# Editing a minibinder against a DUF3303 protein

Our target is a DUF3303 domain-containing protein from a Thorarchaeota archaeon.

Target sequence: MTYGFVVYYRFKLLTPEEAKKAREFWAKFRSESWPKDLEIVGDYKHAWGTEWNGWLLVEAENPATFFEFWPLFRDKTRWYIDNTRTVIGLKNKPDEWMH

Starting binder: DEKLEKALDKLQSIFTKIEDEGFPKETPYTKILKKIGEDAKKDLDEAKGVSPILAAVSNILKKIVEKILKEEEEAENQ

Computed backbone of the complex, before any changes:
């Protein structure tokens, strides 16, 4: 059973220099600190119609991995990520649609 | 499966509450998880006979709080 996590994120208002530092931090954090059994399936920027700047699509077989890691993720990124909103779900199989 | 959906809705609600409590005051999420884990313990223990998924969520939250407390104790001893 695969759990899905859609993590919407909103950046703080950043100078161009701060934005550059945030991108560098994220690249290093994702490479060095992100648990291997949390798969980042996608990272999407949303420029229209919402307060959220984008979202991460994350998947895991064990949801505990996400919840155990999340406080580190948020406390390490809150200097440039204002808030998140996370939607939690189960990955459908094609034959389980509408059930 | 209706029980599964209710358990996922509850998990979703708990997590949204954690996010909302951390955002406006910039309170460290480790402190928020500790408080919510303690507050939710009674409700989740009472619900264990109703839903195995709620029991699993309760156990996950308890483990997270215990891990945070252990890490805080280790940091203070260094």
């Amino acid at each position: 059973m695969t759990y899905g996590f859609v993590v919407y994120y909103r950046f703080k208002l950043l100078t161009p220099e701060e934005a550059k530092k945030a991108r560098e931090f994220w690249a290093k954090f994702r490479s060095e600190s992100w648990p291997k059994d949390l798969e980042i399936v996608g990272d999407y920027k949303h420029a229209w119609g919402t307060e959220w700047n984008g979202w991460l699509l994350v998947e895991a077989e064990n949801p505990a991995t996400f919840f155990e890691f999340w406080p580190l993720f948020r406390d390490k990124t809150r200097w440039y990520i204002d808030n998140t909103r996370t939607v939690i779900g189960l990955k459908n199989k094609p034959d389980e649609w509408m059930h | 499966d209706e029980k599964l959906e209710k358990a996922l809705d509850k998990l979703q609600s708990i997590f949204t509450k954690i996010e909302d409590e951390g955002f406006p005051k910039e309170t460290p999420y480790t402190k928020i998880l500790k408080k919510i884990g303690e507050d939710a313990k009674k409700d989740l223990d009472e619900a264990k006979g109703v839903s195995p998924i709620l029991a699993a969520v309760s156990n996950i939250l308890k483990k997270i709080v215990e891990k945070i407390l252990k890490e805080e104790e280790e940091a203070e001893n260094q």

Every structure and every effect on binding here is computed, not measured.

## 1. Phe15Val

We take the starting binder as our reference and make the edit Phe15Val in its first helix. The phenylalanine rests against target Phe66, Phe67, Trp70 and Thr86.

Predicted affinity is higher, and this variant becomes the reference. Valine keeps target Phe67 and Trp70 and adds Ile88, while the binder's third helix makes new contacts. Perhaps the smaller hydrophobic side chain lets the helices settle differently.

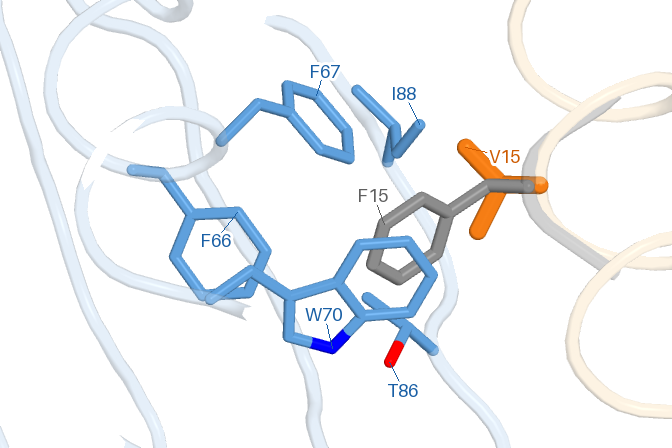
Phe15Val, with the old side chain gray, the new one orange, and target Phe66, Phe67, Trp70, Thr86 and Ile88 blue. These views use one predicted model apiece and draw its polar contacts as dashes; the discussion ignores those that don't recur across predictions.

## 2. Leu11His and Asp20Leu

Staying in the first helix, we try Leu11His with Asp20Leu. Leu11 touches target Ile88, and Asp20 forms a salt bridge with target Arg85.

The variant ranks far lower, so the reference stands. No reliable binding pose emerges. Putting a polar ring into a hydrophobic contact could hurt, as could removing a charge pair, and we cannot separate the two.

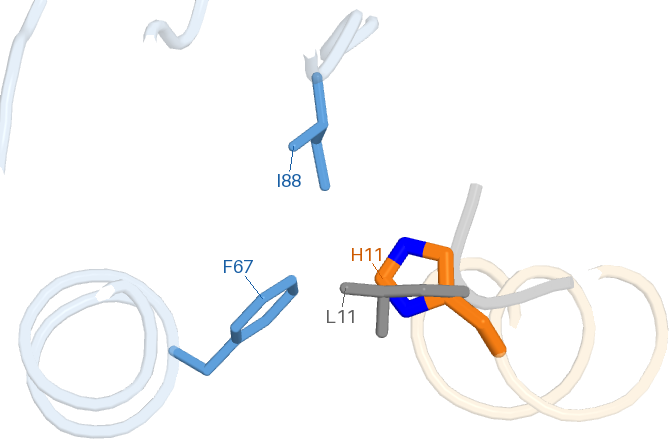
Leu11His beside target Phe67 and Ile88.

## 3. Pro24Tyr, Tyr29Asp and Ile60Pro

Pro24Tyr and Tyr29Asp change binder loop residues that have no steady target contact in the reference. Ile60Pro changes a third-helix residue lying against target Ala64, Phe67 and Glu68.

This combination ranks higher, and we carry all three edits forward. Tyr24 reaches target Arg74 and Arg78, Asp29 finds no lasting partner, and Pro60 keeps the isoleucine's neighbors. The tyrosine is a plausible contributor, since aromatic rings pack well against arginine, but its effect is not isolated.

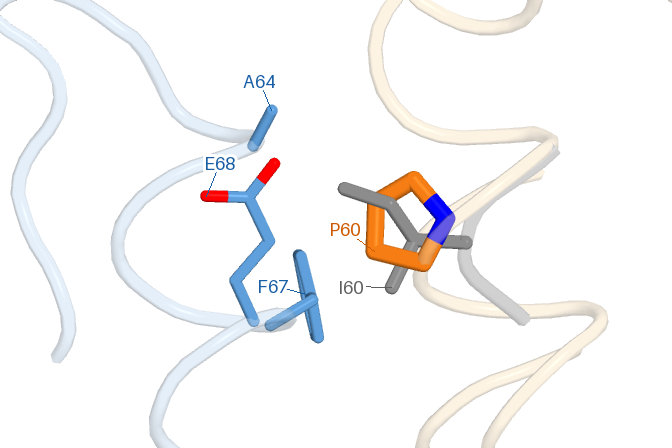
Ile60Pro with target Ala64, Phe67 and Glu68.

## 4. Leu8Val, Pro60Lys and Ile64Leu

Now we combine Leu8Val in the first helix with Pro60Lys and Ile64Leu in the third. Leu8 touches target Leu90, Pro60 meets target Ala64, Phe67 and Glu68, and Ile64 covers target Phe67, Trp70 and Pro71.

Predicted affinity is lower, and we keep the reference. The binder shifts: Val8 meets target Pro63 and Phe67, Lys60 hydrogen-bonds to the backbone of target Glu68, and Leu64 moves to target Asp75. Several first-helix contacts with target Ile88 disappear, which may outweigh the gains.

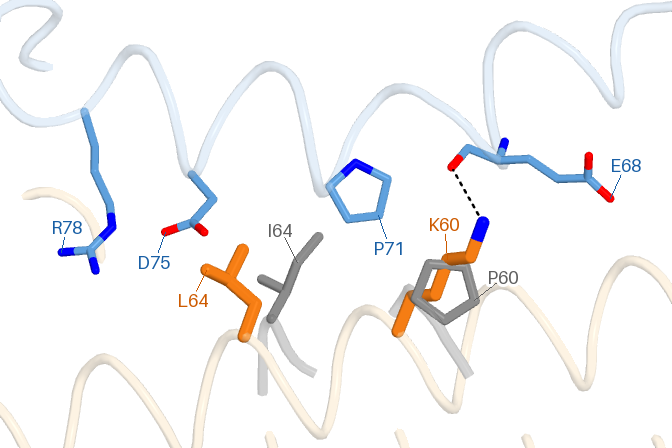
Ile64Leu and Pro60Lys near target Glu68, Pro71, Asp75 and Arg78, with the old binder laid onto the new pose.

## 5. Val15Trp

Here is a single edit, Val15Trp. In the reference, this first-helix valine sits against target Phe67 and Ile88.

The variant ranks far lower and is set aside. Tryptophan does touch more, adding target Phe66, Trp70 and Thr86. But the pose moves, and binder Ile53 and Val57 lose contacts with target Tyr3, Pro63 and Phe67. In this particular binder, the large ring seems to fit at the third helix's expense.

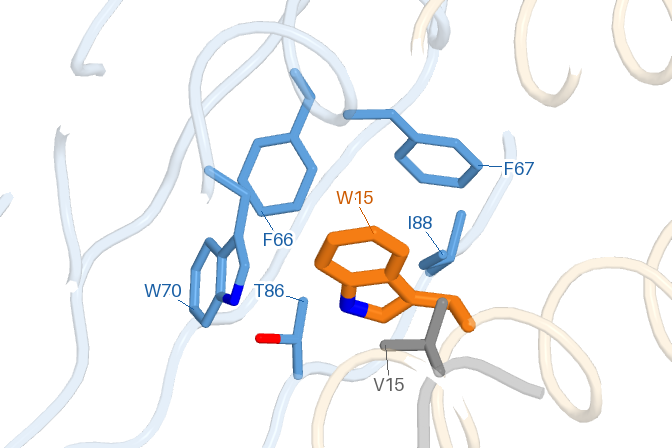
Val15Trp among target Phe66, Phe67, Trp70, Thr86 and Ile88.

## 6. Leu4Lys and Glu19Lys

Leu4Lys and Glu19Lys put positive charges on the first helix. Leu4 touches target Leu90. Glu19 lies against target Trp70, Arg85 and Thr86, and hydrogen-bonds to Thr84, Thr86 and the Thr86 backbone.

Predicted affinity is far lower, and neither edit stays. The binder cannot be placed with confidence. Lysine cannot accept hydrogen bonds as glutamate does, and it may repel target Arg85, though losing the leucine could also matter.

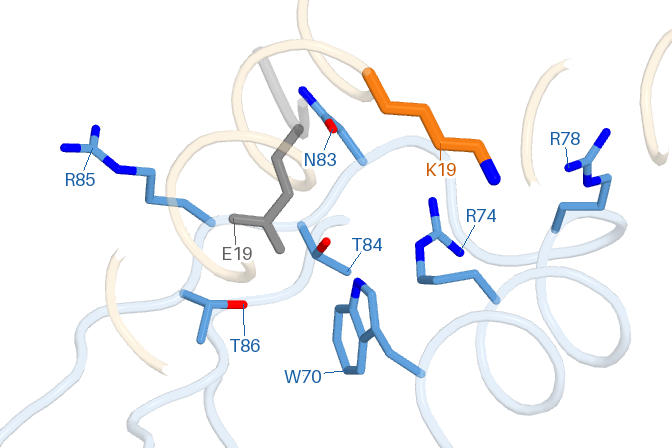
Glu19Lys laid onto the earlier pose, near target Trp70, Thr84, Arg85 and Thr86.

## 7. Glu19Ser and Lys67His

What about Glu19Ser together with Lys67His? Glu19 bonds to the target's strand threonines, while Lys67, in the third helix, touches target Pro71 and pairs with Asp75.

This ranks far below the reference, which we retain. Without a dependable pose, we can only infer that serine is too short to stand in for glutamate, or that the mostly neutral histidine gives up a useful salt bridge.

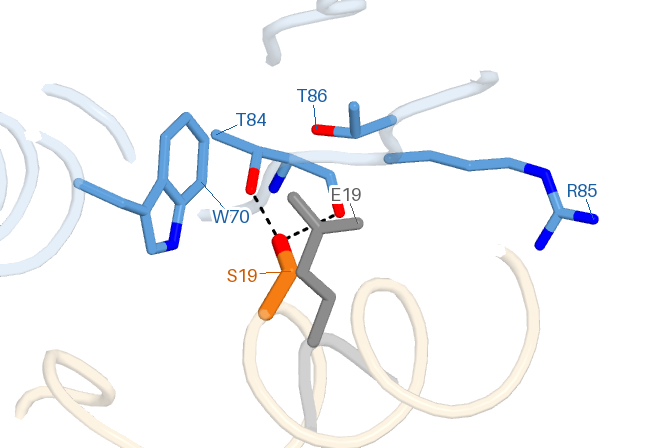
Glu19Ser with target Trp70, Thr84, Arg85 and Thr86.

## 8. Glu19His, Tyr24Asp and Lys67Trp

This variant carries Glu19His, Tyr24Asp and Lys67Trp. On the target, the glutamate engages Thr84 and Thr86, the tyrosine Arg74 and Arg78, and the lysine Pro71 and Asp75.

We get far lower predicted affinity and leave the reference alone. No convincing complex appears. Aspartate might seem suited to the arginines, but the variant removes a ring, a hydrogen-bonding carboxylate and a salt bridge, and any of those losses could be responsible.

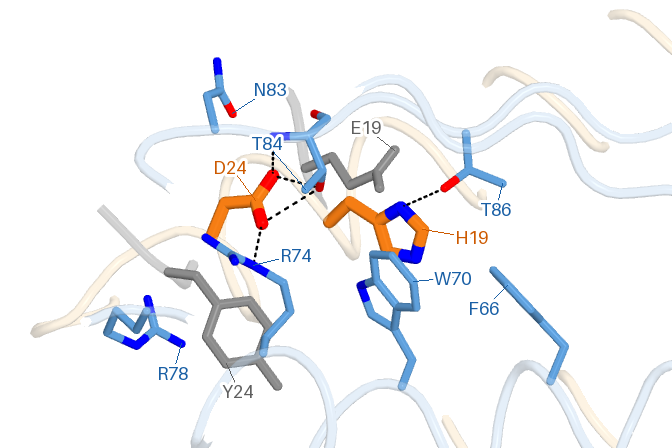
Glu19His and Tyr24Asp near target Trp70, Arg74, Arg78, Thr84 and Thr86.

## 9. Ser58Phe

Ser58Phe replaces a small polar residue in the third helix with an aromatic one. The serine has no consistent contact with the target.

Predicted affinity is far higher, giving us a new reference. Phe58 has no steady target contact either, so direct packing does not explain the result. Elsewhere, binder Glu19 gains a salt bridge with target Arg85, and binder Tyr24 gains target Thr77 and Ile81, while some third-helix contacts fade. The effect may be indirect, through the binder's own packing.

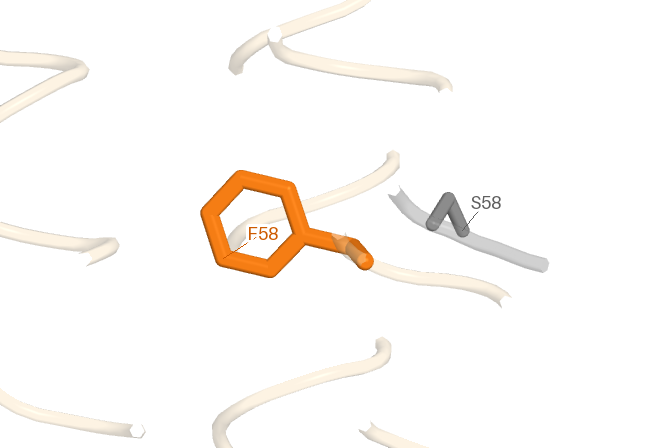
Ser58Phe, with no target residue close enough to be drawn.

## 10. Glu19Trp and Glu71Asn

Glu19Trp and Glu71Asn each replace an acidic residue. Glu19 now has both its hydrogen bonds and the bridge to target Arg85. Glu71, in the third helix, pairs with target Arg74 and Arg78, close to the like-charged Asp75.

The pair ranks far lower and is dropped. Its pose is uncertain, but a bulky indole is unlikely to reproduce the carboxylate's bonds, and asparagine has no charge to offer the arginines.

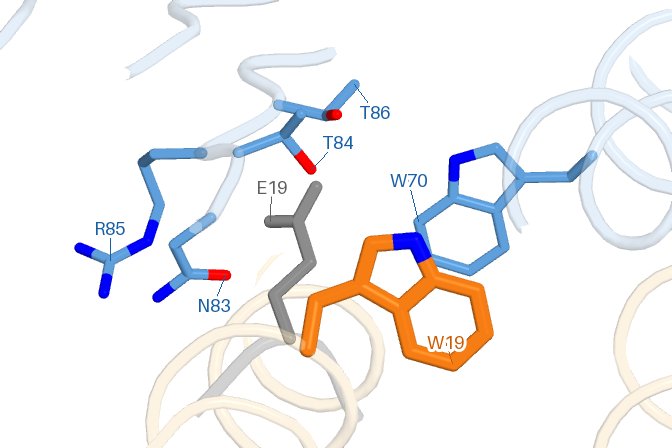
Glu19Trp laid onto the earlier pose, beside target Trp70, Asn83, Thr84, Arg85 and Thr86.

## 11. Glu71Thr

Now consider Glu71Thr alone. This glutamate faces both attraction from target Arg74 and Arg78 and possible repulsion from target Asp75.

Predicted affinity is lower, so glutamate stays. Threonine makes no stable target contact, and binder Lys67 slips off target Pro71. The salt bridges appear to be worth more than relief from the nearby negative charge.

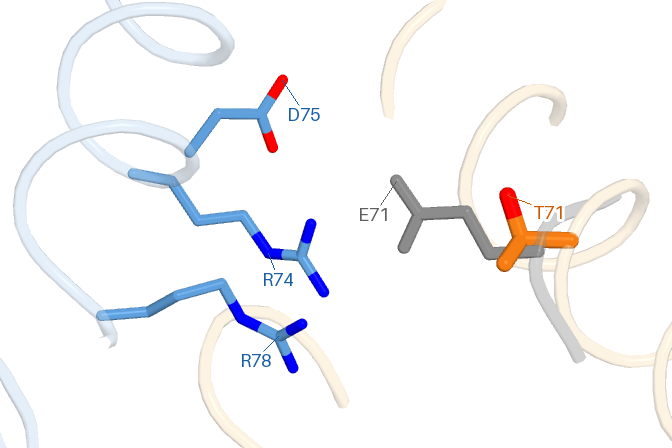
Glu71Thr with target Arg74, Asp75 and Arg78.

## 12. Gln12Asn, Tyr24Pro and Val57Ile

We turn to Gln12Asn, Tyr24Pro and Val57Ile. Gln12, in the first helix, hydrogen-bonds to the target backbone at Thr86 and Ile88. Tyr24 bonds to target Thr77 and lies against Arg74, Arg78 and Ile81 through Thr84. Val57, in the third helix, touches target Pro63, Ala64 and Phe67.

The variant ranks far lower, and the reference holds. There is no trustworthy pose to inspect. Asparagine may fall short of the backbone, proline lacks tyrosine's reach, and isoleucine may crowd its neighbors.

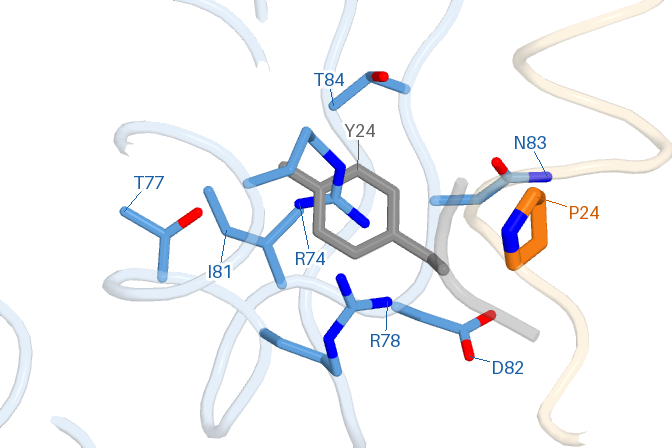
Tyr24Pro with target Arg74, Thr77, Arg78 and Ile81 through Thr84.

## 13. Val15Lys and Tyr24Ala

Next come Val15Lys and Tyr24Ala. Val15 nestles against target Phe67, Trp70 and Ile88, and Tyr24 fills the site we have just described.

Predicted affinity is far lower, and we discard both edits. The binding arrangement is unresolved. Burying a charge among hydrophobic residues is probably costly, and alanine could preserve little of the tyrosine's packing.

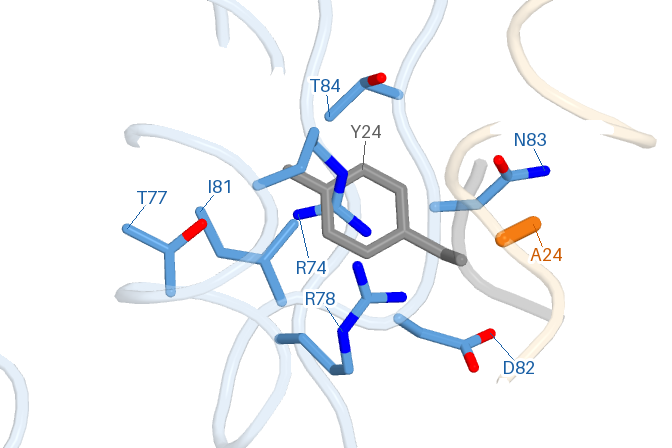
Tyr24Ala with target Arg74, Thr77, Arg78 and Ile81 through Thr84.

## 14. Glu19Arg and Tyr24Trp

Glu19Arg and Tyr24Trp enlarge two binder residues that both touch target Thr84. The glutamate also pairs with target Arg85, and the tyrosine bonds to target Thr77.

The reference stays, because this variant ranks far lower. It yields no reliable pose. Charge reversal beside target Arg85 is a reasonable suspect, so we cannot tell whether tryptophan alone would be tolerated in the loop.

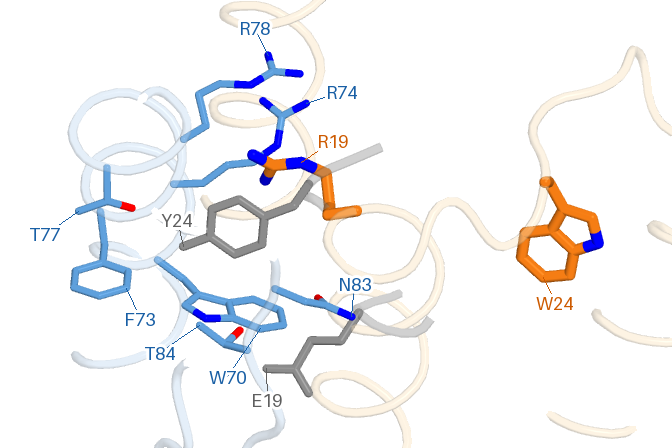
Tyr24Trp and Glu19Arg laid onto the earlier pose, near target Trp70, Arg74, Thr77, Arg78 and Thr84.

## 15. Val15Trp and Pro60Ile

Here Val15Trp is paired with Pro60Ile. Val15 touches target Phe67, Trp70 and Ile88, and Pro60 touches target Phe67 and Glu68.

Predicted affinity is higher, and both edits enter the reference. Trp15 adds target Phe66 and Thr86, and Ile60 adds target Ala64. Remember that the same tryptophan ranks far lower in variant 5, where the binder has Pro60 and Ser58. Isoleucine suits a helix better than proline and may help accommodate the ring, but Phe58 could contribute too.

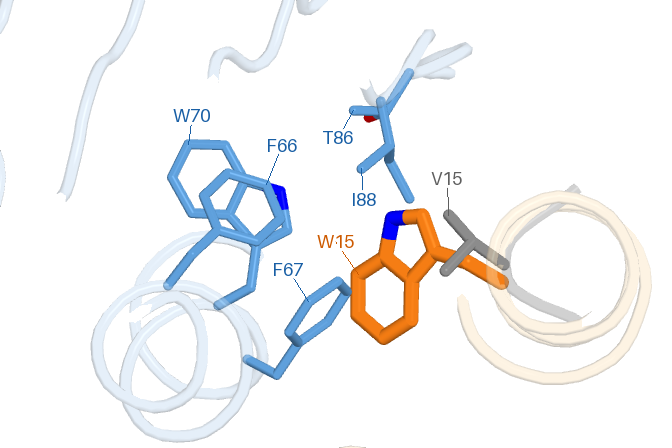
Val15Trp among target Phe66, Phe67, Trp70, Thr86 and Ile88.

## 16. Leu8Tyr, Glu19Gln and Phe23Tyr

Leu8Tyr, Glu19Gln and Phe23Tyr all fall in the first helix. Leu8 touches target Tyr3 and Leu90, Glu19 bonds to target Thr84 and Thr86, and Phe23 rests on target Pro71 and Arg74.

This variant ranks far lower and is not kept. Tyr8 gains a hydrogen bond to target Tyr3, but Gln19 bonds only to target Thr84, and Tyr23 loses target Pro71 and its backbone bond to Arg74. The missing bonds to target Thr86 are a likely cost, consistent with the other Glu19 replacements.

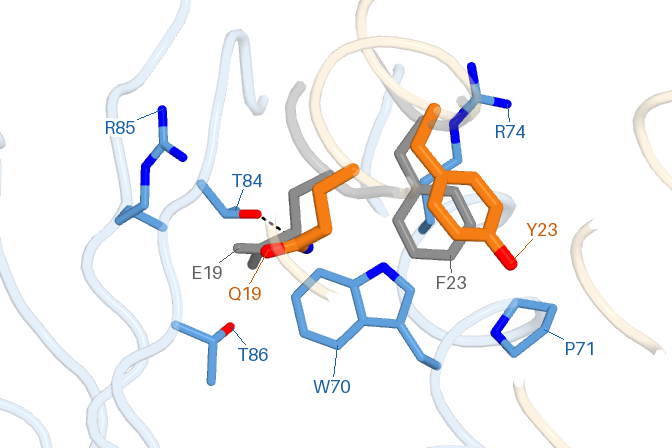
Glu19Gln and Phe23Tyr with target Trp70, Pro71, Arg74 and Thr84 through Thr86.

## 17. Glu19Leu, Ile60Val and Ile64Pro

Now we apply Glu19Leu, Ile60Val and Ile64Pro. Glu19 holds the target's strand, Ile60 lies against target Ala64, Phe67 and Glu68, and Ile64 touches target Pro71.

Predicted affinity is far lower, leaving the reference unchanged. The binder finds no well-defined position. Leucine's side chain cannot hydrogen-bond, valine offers less surface, and proline may distort the helix here, although an earlier reference tolerates one at position 60.

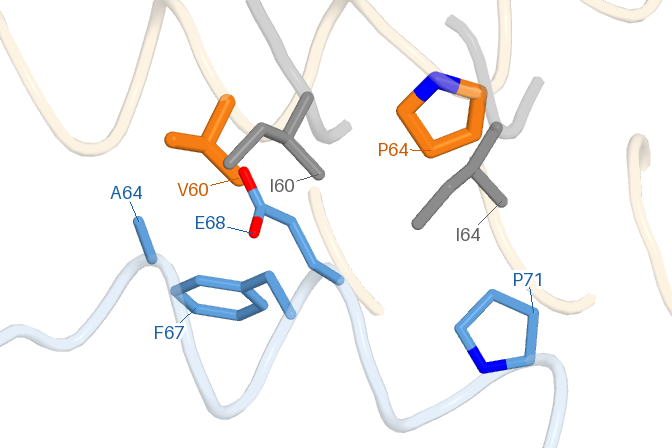
Ile60Val and Ile64Pro with target Ala64, Phe67, Glu68 and Pro71.

## 18. Ile53Glu

Ile53Glu introduces a charge in the third helix, where the isoleucine touches target Pro63.

The variant ranks about the same, and we keep the reference. Glu53 still touches target Pro63 and adds a hydrogen bond to Tyr3. That bond may simply offset the cost of drawing a charged group partly out of water.

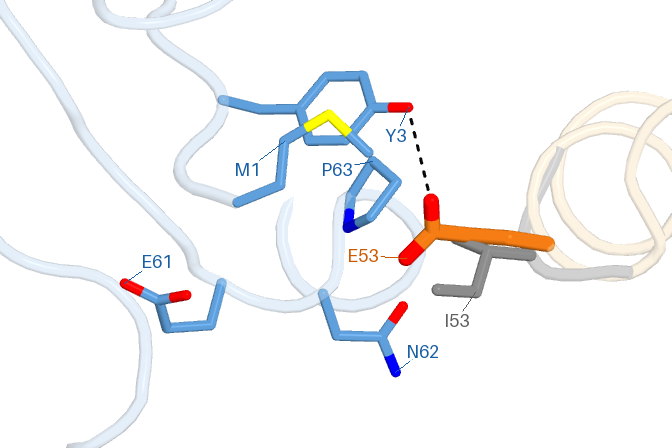
Ile53Glu near target Met1, Tyr3, Glu61, Asn62 and Pro63.

## What this target wants from a binder

Our best design is variant 15, which ranks far higher than the start and has a confidently predicted interface. Its net edits are Phe15Trp, Pro24Tyr, Tyr29Asp and Ser58Phe, with position 60 back at isoleucine.

Final binder: DEKLEKALDKLQSIWTKIEDEGFYKETPDTKILKKIGEDAKKDLDEAKGVSPILAAVFNILKKIVEKILKEEEEAENQ

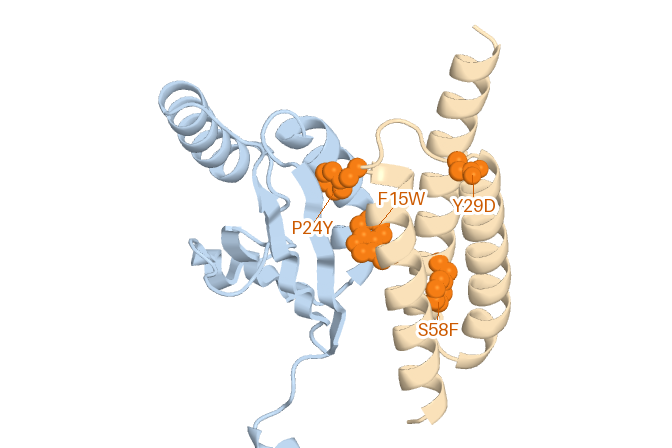
The final complex, with the target pale blue, the binder pale orange, and side chains that differ from the start as orange spheres.

The predictions favor hydrophobic cover for target Phe67 and its surroundings, supplied by binder Leu8, Leu11, Trp15, Val57, Ile60 and Leu61. Position 15 does best with a nonpolar side chain, whose preferred size seems to depend on the third helix.

They also favor polar partners for the target's strand: binder Gln12 for its backbone, Glu19 for its threonines and Asp20 for Arg85. Every variant replacing Glu19 ranks far lower, although each carries other edits too.

Around target Arg74 and Arg78, they favor binder Tyr24 and an acidic residue at position 71. Binder Phe58 helps without a steady target contact, while position 53 accepts either isoleucine or glutamate.

What the predictions disfavor is positive charge at the hydrophobic contacts, loss of the strand's hydrogen bonds, and bulk that gains contacts for one helix while displacing another.